Q: The target is the bacterial molybdopterin synthase catalytic subunit: MKITCLQVNPTMYHLIQQIKKHPDYHQCGMILCHEGVVRQTSICGKKVSRLRVDVNTGALQKIIAHYQAKPGIVDVLVEIYEQVDLNVGDTIMFLVVAGDVRDNVIETLTEALNDIKTSVTTKTEYYAE

The starting antibody Fv is: VH: DVQLQESGPSLVKPSQTLSLTCSVTGDSDILFHWSWIRKFPGNRLEYMGYVSLTGRTTYNPSLKSRISITRDTSKNQYYLDLNSVTTEDTATYYCANYYFYYWGQGTLVTVSA VL: DIVLTQSPATLSVTPGNSVSLSCRASQSADGILHWYQQKSHESPRLLIKYVSKRLSGIPSRFRGRGRGTRFRLSINSVETEDFGMYFCQQGSGDGLTFGGGTKLEIK

Folding the sequences together gives this model.
Amino acid sequence: MKITCLQVNPTMYHLIQQIKKHPDYHQCGMILCHEGVVRQTSICGKKVSRLRVDVNTGALQKIIAHYQAKPGIVDVLVEIYEQVDLNVGDTIMFLVVAGDVRDNVIETLTEALNDIKTSVTTKTEYYAE
Amino acid sequence: DVQLQESGPSLVKPSQTLSLTCSVTGDSDILFHWSWIRKFPGNRLEYMGYVSLTGRTTYNPSLKSRISITRDTSKNQYYLDLNSVTTEDTATYYCANYYFYYWGQGTLVTVSA
Amino acid sequence: DIVLTQSPATLSVTPGNSVSLSCRASQSADGILHWYQQKSHESPRLLIKYVSKRLSGIPSRFRGRGRGTRFRLSINSVETEDFGMYFCQQGSGDGLTFGGGTKLEIK
Repeated sequence: MKITCLQVNPTMYHLIQQIKKHPDYHQCGMILCHEGVVRQTSICGKKVSRLRVDVNTGALQKIIAHYQAKPGIVDVLVEIYEQVDLNVGDTIMFLVVAGDVRDNVIETLTEALNDIKTSVTTKTEYYAE
Repeated sequence: DVQLQESGPSLVKPSQTLSLTCSVTGDSDILFHWSWIRKFPGNRLEYMGYVSLTGRTTYNPSLKSRISITRDTSKNQYYLDLNSVTTEDTATYYCANYYFYYWGQGTLVTVSA
Repeated sequence: DIVLTQSPATLSVTPGNSVSLSCRASQSADGILHWYQQKSHESPRLLIKYVSKRLSGIPSRFRGRGRGTRFRLSINSVETEDFGMYFCQQGSGDGLTFGGGTKLEIK
């Protein structure tokens, strides 16, 4: 008998499993997953040592509801690591979109991600000396 | 499949803390976001708050000074603590997932002397 | 908070007839308006999300409509299993509220 002492499953696993338990899962033709991670280099080219994220919860809730309501979309799930210091390589956020066909899902993920970055998150980067 | 079961005392005295557990069974290695909702006598429903997969909480502002929602991911259990209860906290308490398409069976908690 | 007013409080109907339940919001719900059914001794059941999107397994006789601050749930040709409480709900997160409910009962 193989008995494995499994570690706690990663957050992305749980997000995908939630979608598979959605009452409308049978309508899904695609689950698309985005994991944002801390890069070593900021957009401006500076070397990042750590990152901290603040979240506008009201804006996040409205954006999730907006995209969940779109035709062909079954679910939109978001987890953001806020109010903690993140090191290079750490996860900033997960965004998972499930829906009927590829074009609907890809468009929704792209637009939702842009809206989250524009309206929901505020990043404070700390640079290496 | 996924099943939710609330548990805890059915009778609590005023000024005490109401403590409830939501147990998730059926597919026990899957973590969810869980919310607590209560239904008062007279059929009024009230959203209380939730706890996310990573432990982030959001509470109804009317309860924020008295409520705590916590989790034990190793047991796939979620907990509600409501402090300083009064008879106005008598209600049926439900756990449900964040988007409210899975609900527990509910547990009636009566607050009386 | 957005207040949801449901009317009528009680609606008596003979099975086979059609009904319409009203939910009015004190300000725009931004299309985040859902309908639940709760039968006696059961937990709430989500019927319709985002005004008009019926969940899988919900009979087609249930239809949601509305915009802005005025929303309706229609039940065409009411069946005996449809009797119970109906709630509307708006919003998400800490501003989430429910209406006071409409009881659908046999005439």

A: All structures and binding outcomes here are predictions, with no experimental measurements behind them.

Q: With each chain numbered sequentially, the first step is heavy L31→H/H33→F/R56→L. How does it fare?

A: It is predicted to be neutral, so the starting design remains the incumbent, the best so far. Leucine at heavy 56 gives up arginine's salt bridge to target E82 and hydrogen bond to target T57, resting against target V55 and E82 instead. Heavy 31 and 33 also lose their hydrogen bonds. New bonds from heavy T57 and T58 to target T57 may compensate.

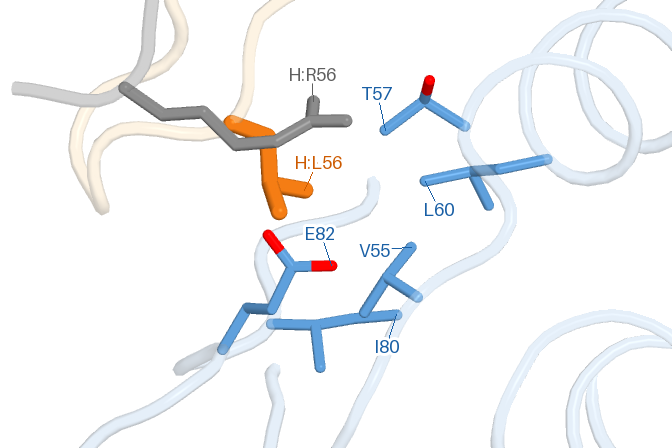
Heavy R56→L near target V55, T57 and E82, with the old side chain gray, the new one orange and target residues blue. These views use one predicted model apiece and draw its polar contacts as dashes; the text follows the consensus of the predictions, so the two can differ.

Q: What about heavy L53→I with light I32→L/L55→I?

A: That ranks far lower and is dropped. In the incumbent, heavy L53 nestles among target T11, H14, L15 and E79, while light I32 meets target A65 and light L55 meets target P23. The variant cannot be placed reliably, so no new contacts explain the result. Since these mutations only move a side-chain branch, shape may matter at one or more of the sites.

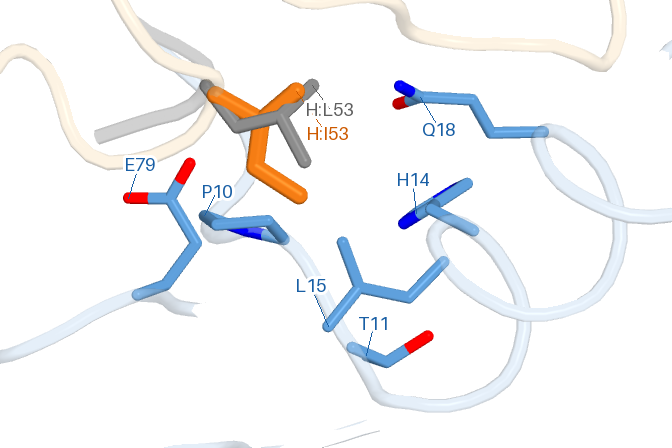
Heavy L53→I among target T11, H14, L15 and E79.

Q: And heavy L31→M/T54→R/Y101→Q?

A: Predicted affinity is much lower, and the incumbent stays. Arginine replaces a small threonine bonded to target E79, and glutamine removes a ring lying against target H22 and P23. Either could hurt, as could altering heavy L31 beside target H14, but the modelled complex is too uncertain to tell.

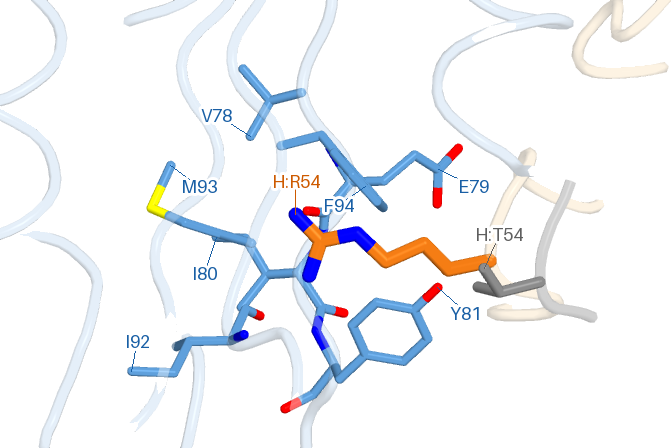
Heavy T54→R, overlaid on the earlier design's pose, near target E79, I80 and Y81.

Q: How does heavy F32→Y with light I32→R do?

A: It comes out behind in the prediction and is set aside. Heavy F32 lies against target Q18 and K21, whereas tyrosine retains only Q18. Nearby, heavy D29 and H33 lose hydrogen bonds to target Y13 and Q18, respectively. Light R32 reaches target H66 as well as A65, which apparently does not offset the losses in the first heavy-chain loop.

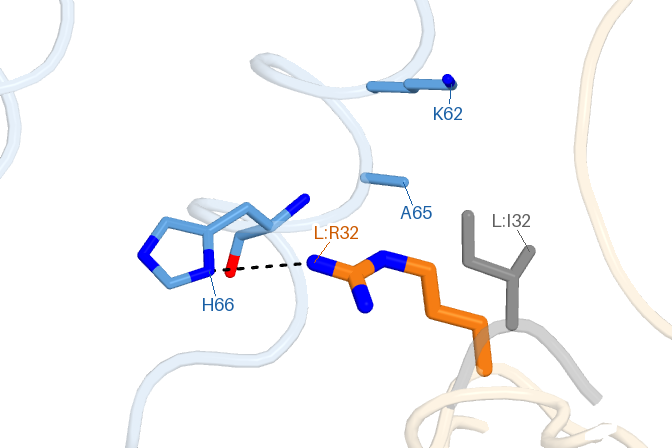
Light I32→R beside target K62, A65 and H66.

Q: What happens with heavy T54→I/Y99→N?

A: The pair is predicted to boost binding and becomes the incumbent. Heavy I54 gives up threonine's hydrogen bond to target E79 but sits against both E79 and Y81, whose carbon atoms may suit a nonpolar neighbour. Heavy N99 exchanges tyrosine's contacts with target Q68, V76 and L77 for a hydrogen bond to target D75. Neither mutation can be credited alone.

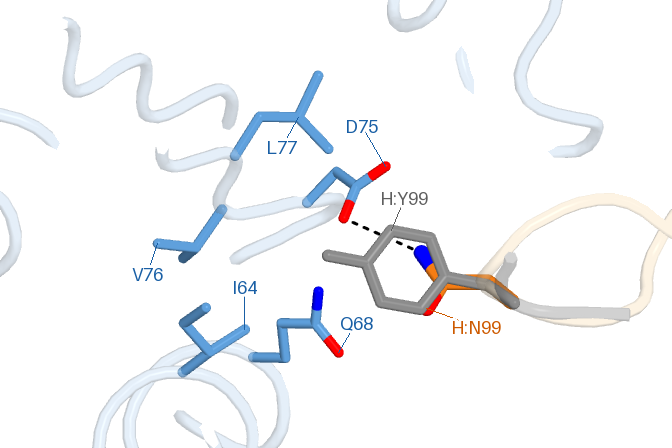
Heavy Y99→N near target Q68, D75, V76 and L77.

Q: From that design, what does heavy I54→L/Y101→N/Y102→M do?

A: It is predicted to be strongly deleterious and is not kept. It reshapes heavy 54 and removes two rings, one against target H22 and P23, the other against target K21 and bonded to its backbone. Losing that aromatic surface is a plausible cause, though no dependable binding arrangement emerges to show it.

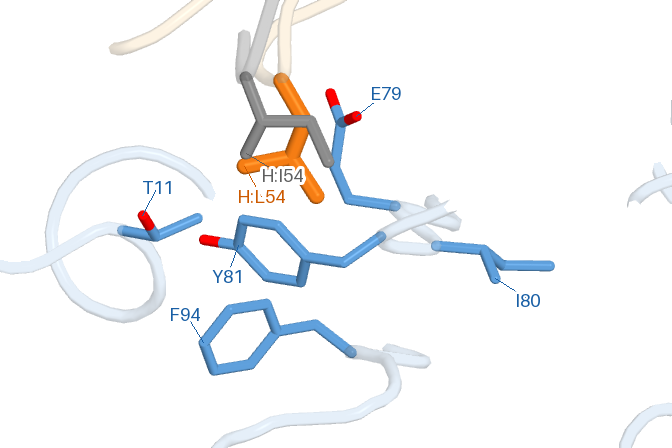
Heavy I54→L, superimposed on the earlier design's pose, near target E79, I80 and Y81.

Q: And heavy F32→T with light I32→L?

A: This ranks lower, leaving the incumbent in place. Light L32 still meets target A65. Heavy T32 gains a hydrogen bond to target Q18 but loses target K21, perhaps because it lacks the ring's reach. Heavy I30 also leaves target Q17, and the bonds from heavy L31 to target H14 and heavy N99 to target D75 disappear.

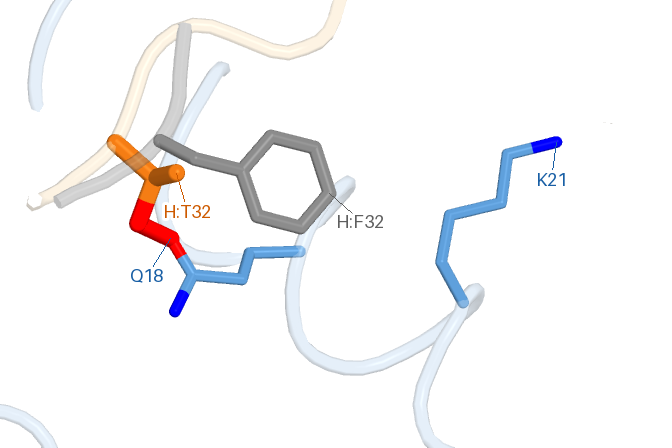
Heavy F32→T beside target Q18 and K21.

Q: What comes of heavy L31→I/I54→T?

A: It is predicted to diminish binding sharply, so neither mutation carries forward. Heavy I31 still touches target H14 but loses the backbone hydrogen bonds to target H14 and Q18. Threonine at heavy 54 recovers its bond to target E79, yet light L55 and S56 no longer rest against target P23 and D24. Such distant losses suggest a shift in how the antibody sits.

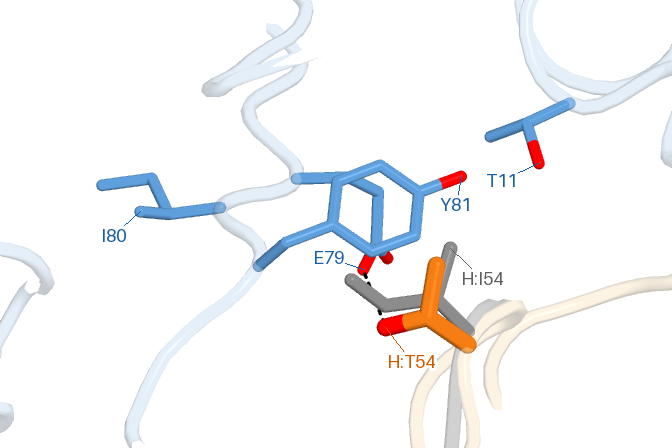
Heavy I54→T near target T11, E79, I80 and Y81.

Q: How about heavy Y50→S/S52→G?

A: Predicted affinity is lower, and the incumbent holds. Heavy Y50 only grazes target Q61, while heavy S52 hydrogen-bonds to target E79, and neither replacement keeps a stable contact. Heavy L31 also loses target H14, and heavy H33 its bond to target Q18. The original side chains may help support the neighbouring loop.

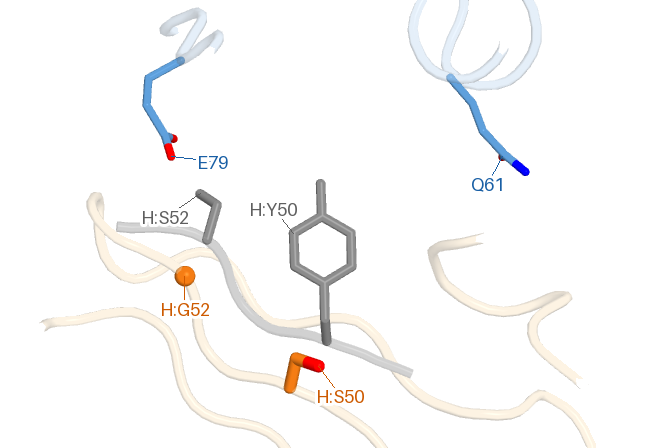
Heavy Y50→S/S52→G with target Q61 and E79.

Q: What about heavy L53→E with light Y50→N/L55→Y?

A: It comes out far behind in the prediction and is discarded. Heavy E53 gains a hydrogen bond to target H14, but loses target L15 and brings a negative charge close to target E79, which probably repels it. Light N50 keeps target A69 but loses Q68, and light Y55 trades target P23 for a glancing contact with D24. Heavy F32 and Y102 also stop leaning on target K21.

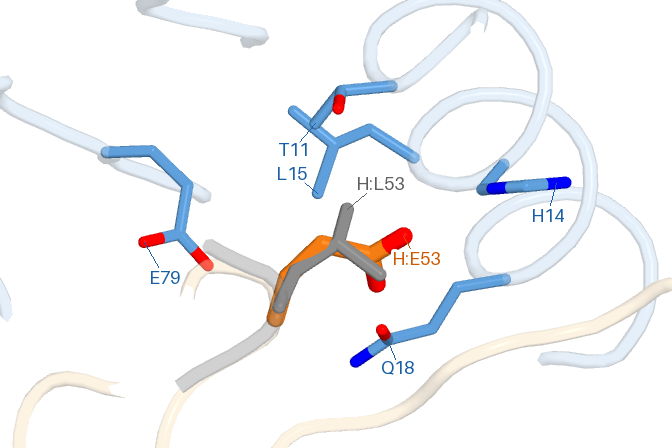
Heavy L53→E among target T11, H14, L15 and E79.

Q: Where does heavy N99→D/Y102→W land?

A: It ranks about level, so the incumbent is unchanged. Heavy D99 replaces a hydrogen bond to target D75 with a nearby like charge. Heavy W102 still covers target K21 without bonding to its backbone. Heavy H33 loses target E79 and light K49 its bond to target H22, while light S56 gains one to target D24. These mostly unfavourable changes do not explain the tie.

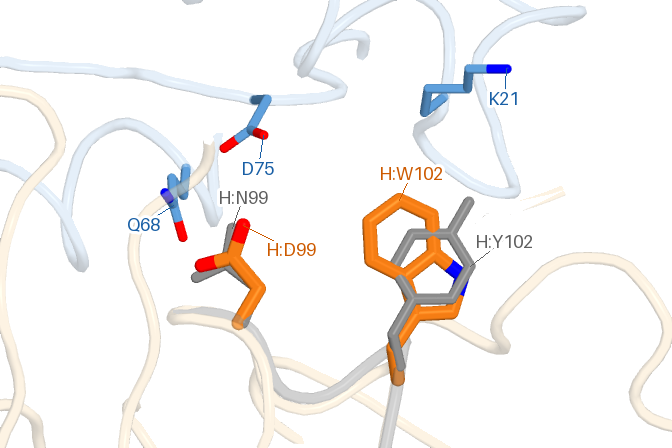
Heavy N99→D/Y102→W near target K21, Q68 and D75.

Q: And heavy F32→R/S52→A/T58→Q?

A: That step ranks far lower and is not adopted. Arginine puts a positive charge where a ring meets target K21, and alanine removes the hydroxyl bonded to target E79. Heavy T58 has little contact to lose. Repulsion and a missing bond are only possibilities, because the variant has no trustworthy placement.

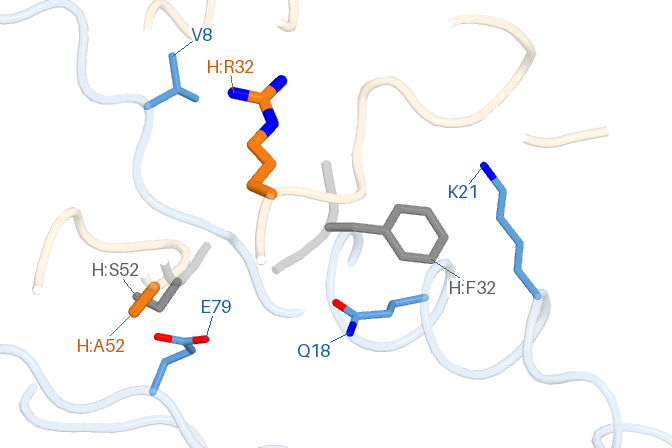
Heavy F32→R/S52→A near target Q18, K21 and E79.

Q: What does heavy T58→Y/Y98→H with light K53→R do?

A: It is predicted to be beneficial, and all three mutations join the incumbent. Each turns a marginal contact into a closer one. Heavy Y58 lies against target T57 and Q61. Heavy H98 hydrogen-bonds to target D75 and touches L77. Light R53 bonds to the backbone of target A69, K70 and I73, a role suited to arginine's multiple hydrogen-bond donors. Light D94 also gains a salt bridge to target K62. The individual contributions cannot be separated.

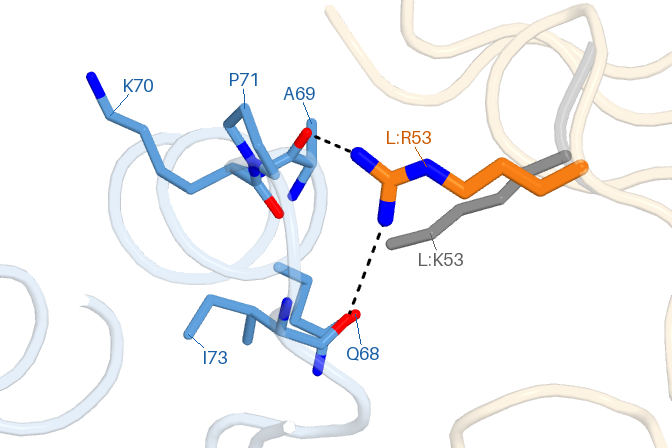
Light K53→R beside target A69, K70 and I73.

Q: On that background, how does heavy D29→N/Y58→L with light G91→E fare?

A: It is predicted to diminish binding and is left out. Heavy N29 loses aspartate's hydrogen bond to target Y13 and only brushes H14. Heavy L58 retains target T57 and Q61, light E91 settles against target A65, and heavy Y50 gains a bond to target Q61. The lost bond may outweigh these gains, together with heavy L31 leaving target L6 and heavy L53 no longer pressing on target E79.

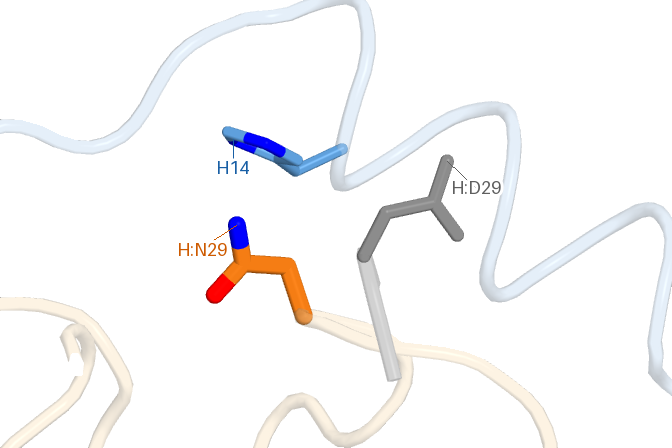
Heavy D29→N near target H14, with the old binder overlaid on the new pose.

Q: What about heavy S28→T/I54→N?

A: Predicted affinity is much lower, so the incumbent stands. Heavy 28 loses a faint contact with target L6. Heavy N54 stays against target E79 and Y81 and adds hydrogen bonds to E79 and the backbone of I80, but loses isoleucine's close fit against I80. Heavy L31 leaves target L6, heavy F32 leaves target K21, and heavy R56 loses its bond to target T57. The added bonds may not repay the cost of taking an amide out of water.

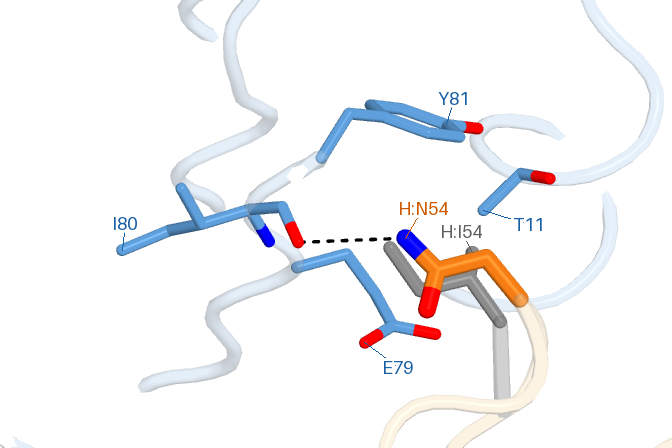
Heavy I54→N near target E79, I80 and Y81.

Q: Which design is best overall?

A: The one carrying heavy T54→I/T58→Y/Y98→H/Y99→N and light K53→R ranks far higher than the start, and its interface is confidently predicted: VH: DVQLQESGPSLVKPSQTLSLTCSVTGDSDILFHWSWIRKFPGNRLEYMGYVSLIGRTYYNPSLKSRISITRDTSKNQYYLDLNSVTTEDTATYYCANHNFYYWGQGTLVTVSA VL: DIVLTQSPATLSVTPGNSVSLSCRASQSADGILHWYQQKSHESPRLLIKYVSRRLSGIPSRFRGRGRGTRFRLSINSVETEDFGMYFCQQGSGDGLTFGGGTKLEIK

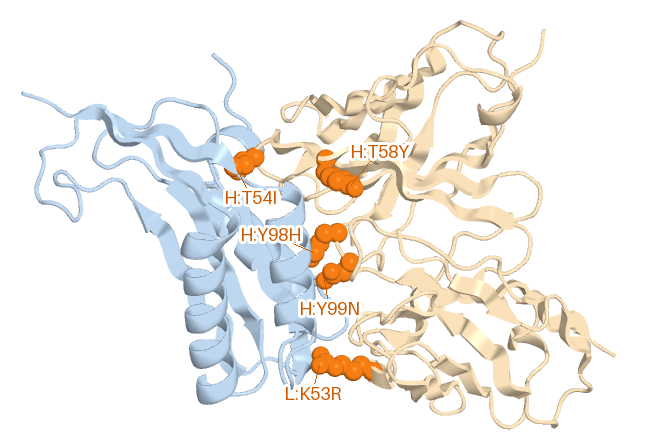
The whole final complex, with the target pale blue, the binder pale orange and side chains that differ from the start as orange spheres.

Q: What does this target want from a binder?

A: Every step combines mutations, so preferences at single positions are inferences. Along the target helix bearing Y13, H14, Q18 and K21, the predictions favor aspartate at heavy 29, leucine at heavy 53 and phenylalanine at heavy 32. Around target E79 to Y81, they favor a serine hydroxyl at heavy 52 and nonpolar isoleucine at heavy 54.

They also favor aromatic rings at heavy 101 against target H22 and P23, at light 50 against target Q68 and A69, and at heavy 58 against target T57 and Q61. Hydrogen-bond donors suit heavy 98 and 99 beside target D75, although a variant with aspartate at 99 holds level. Arginine at light 53 suits the target backbone at A69, K70 and I73.

The predictions disfavor an acid at heavy 53, polar replacements at heavy 54, and removing the ring at heavy 32 or 101. Even exchanges between leucine and isoleucine appear only in lower-ranking variants, and an extra hydrogen bond is no assurance of higher predicted affinity when the surrounding fit is lost.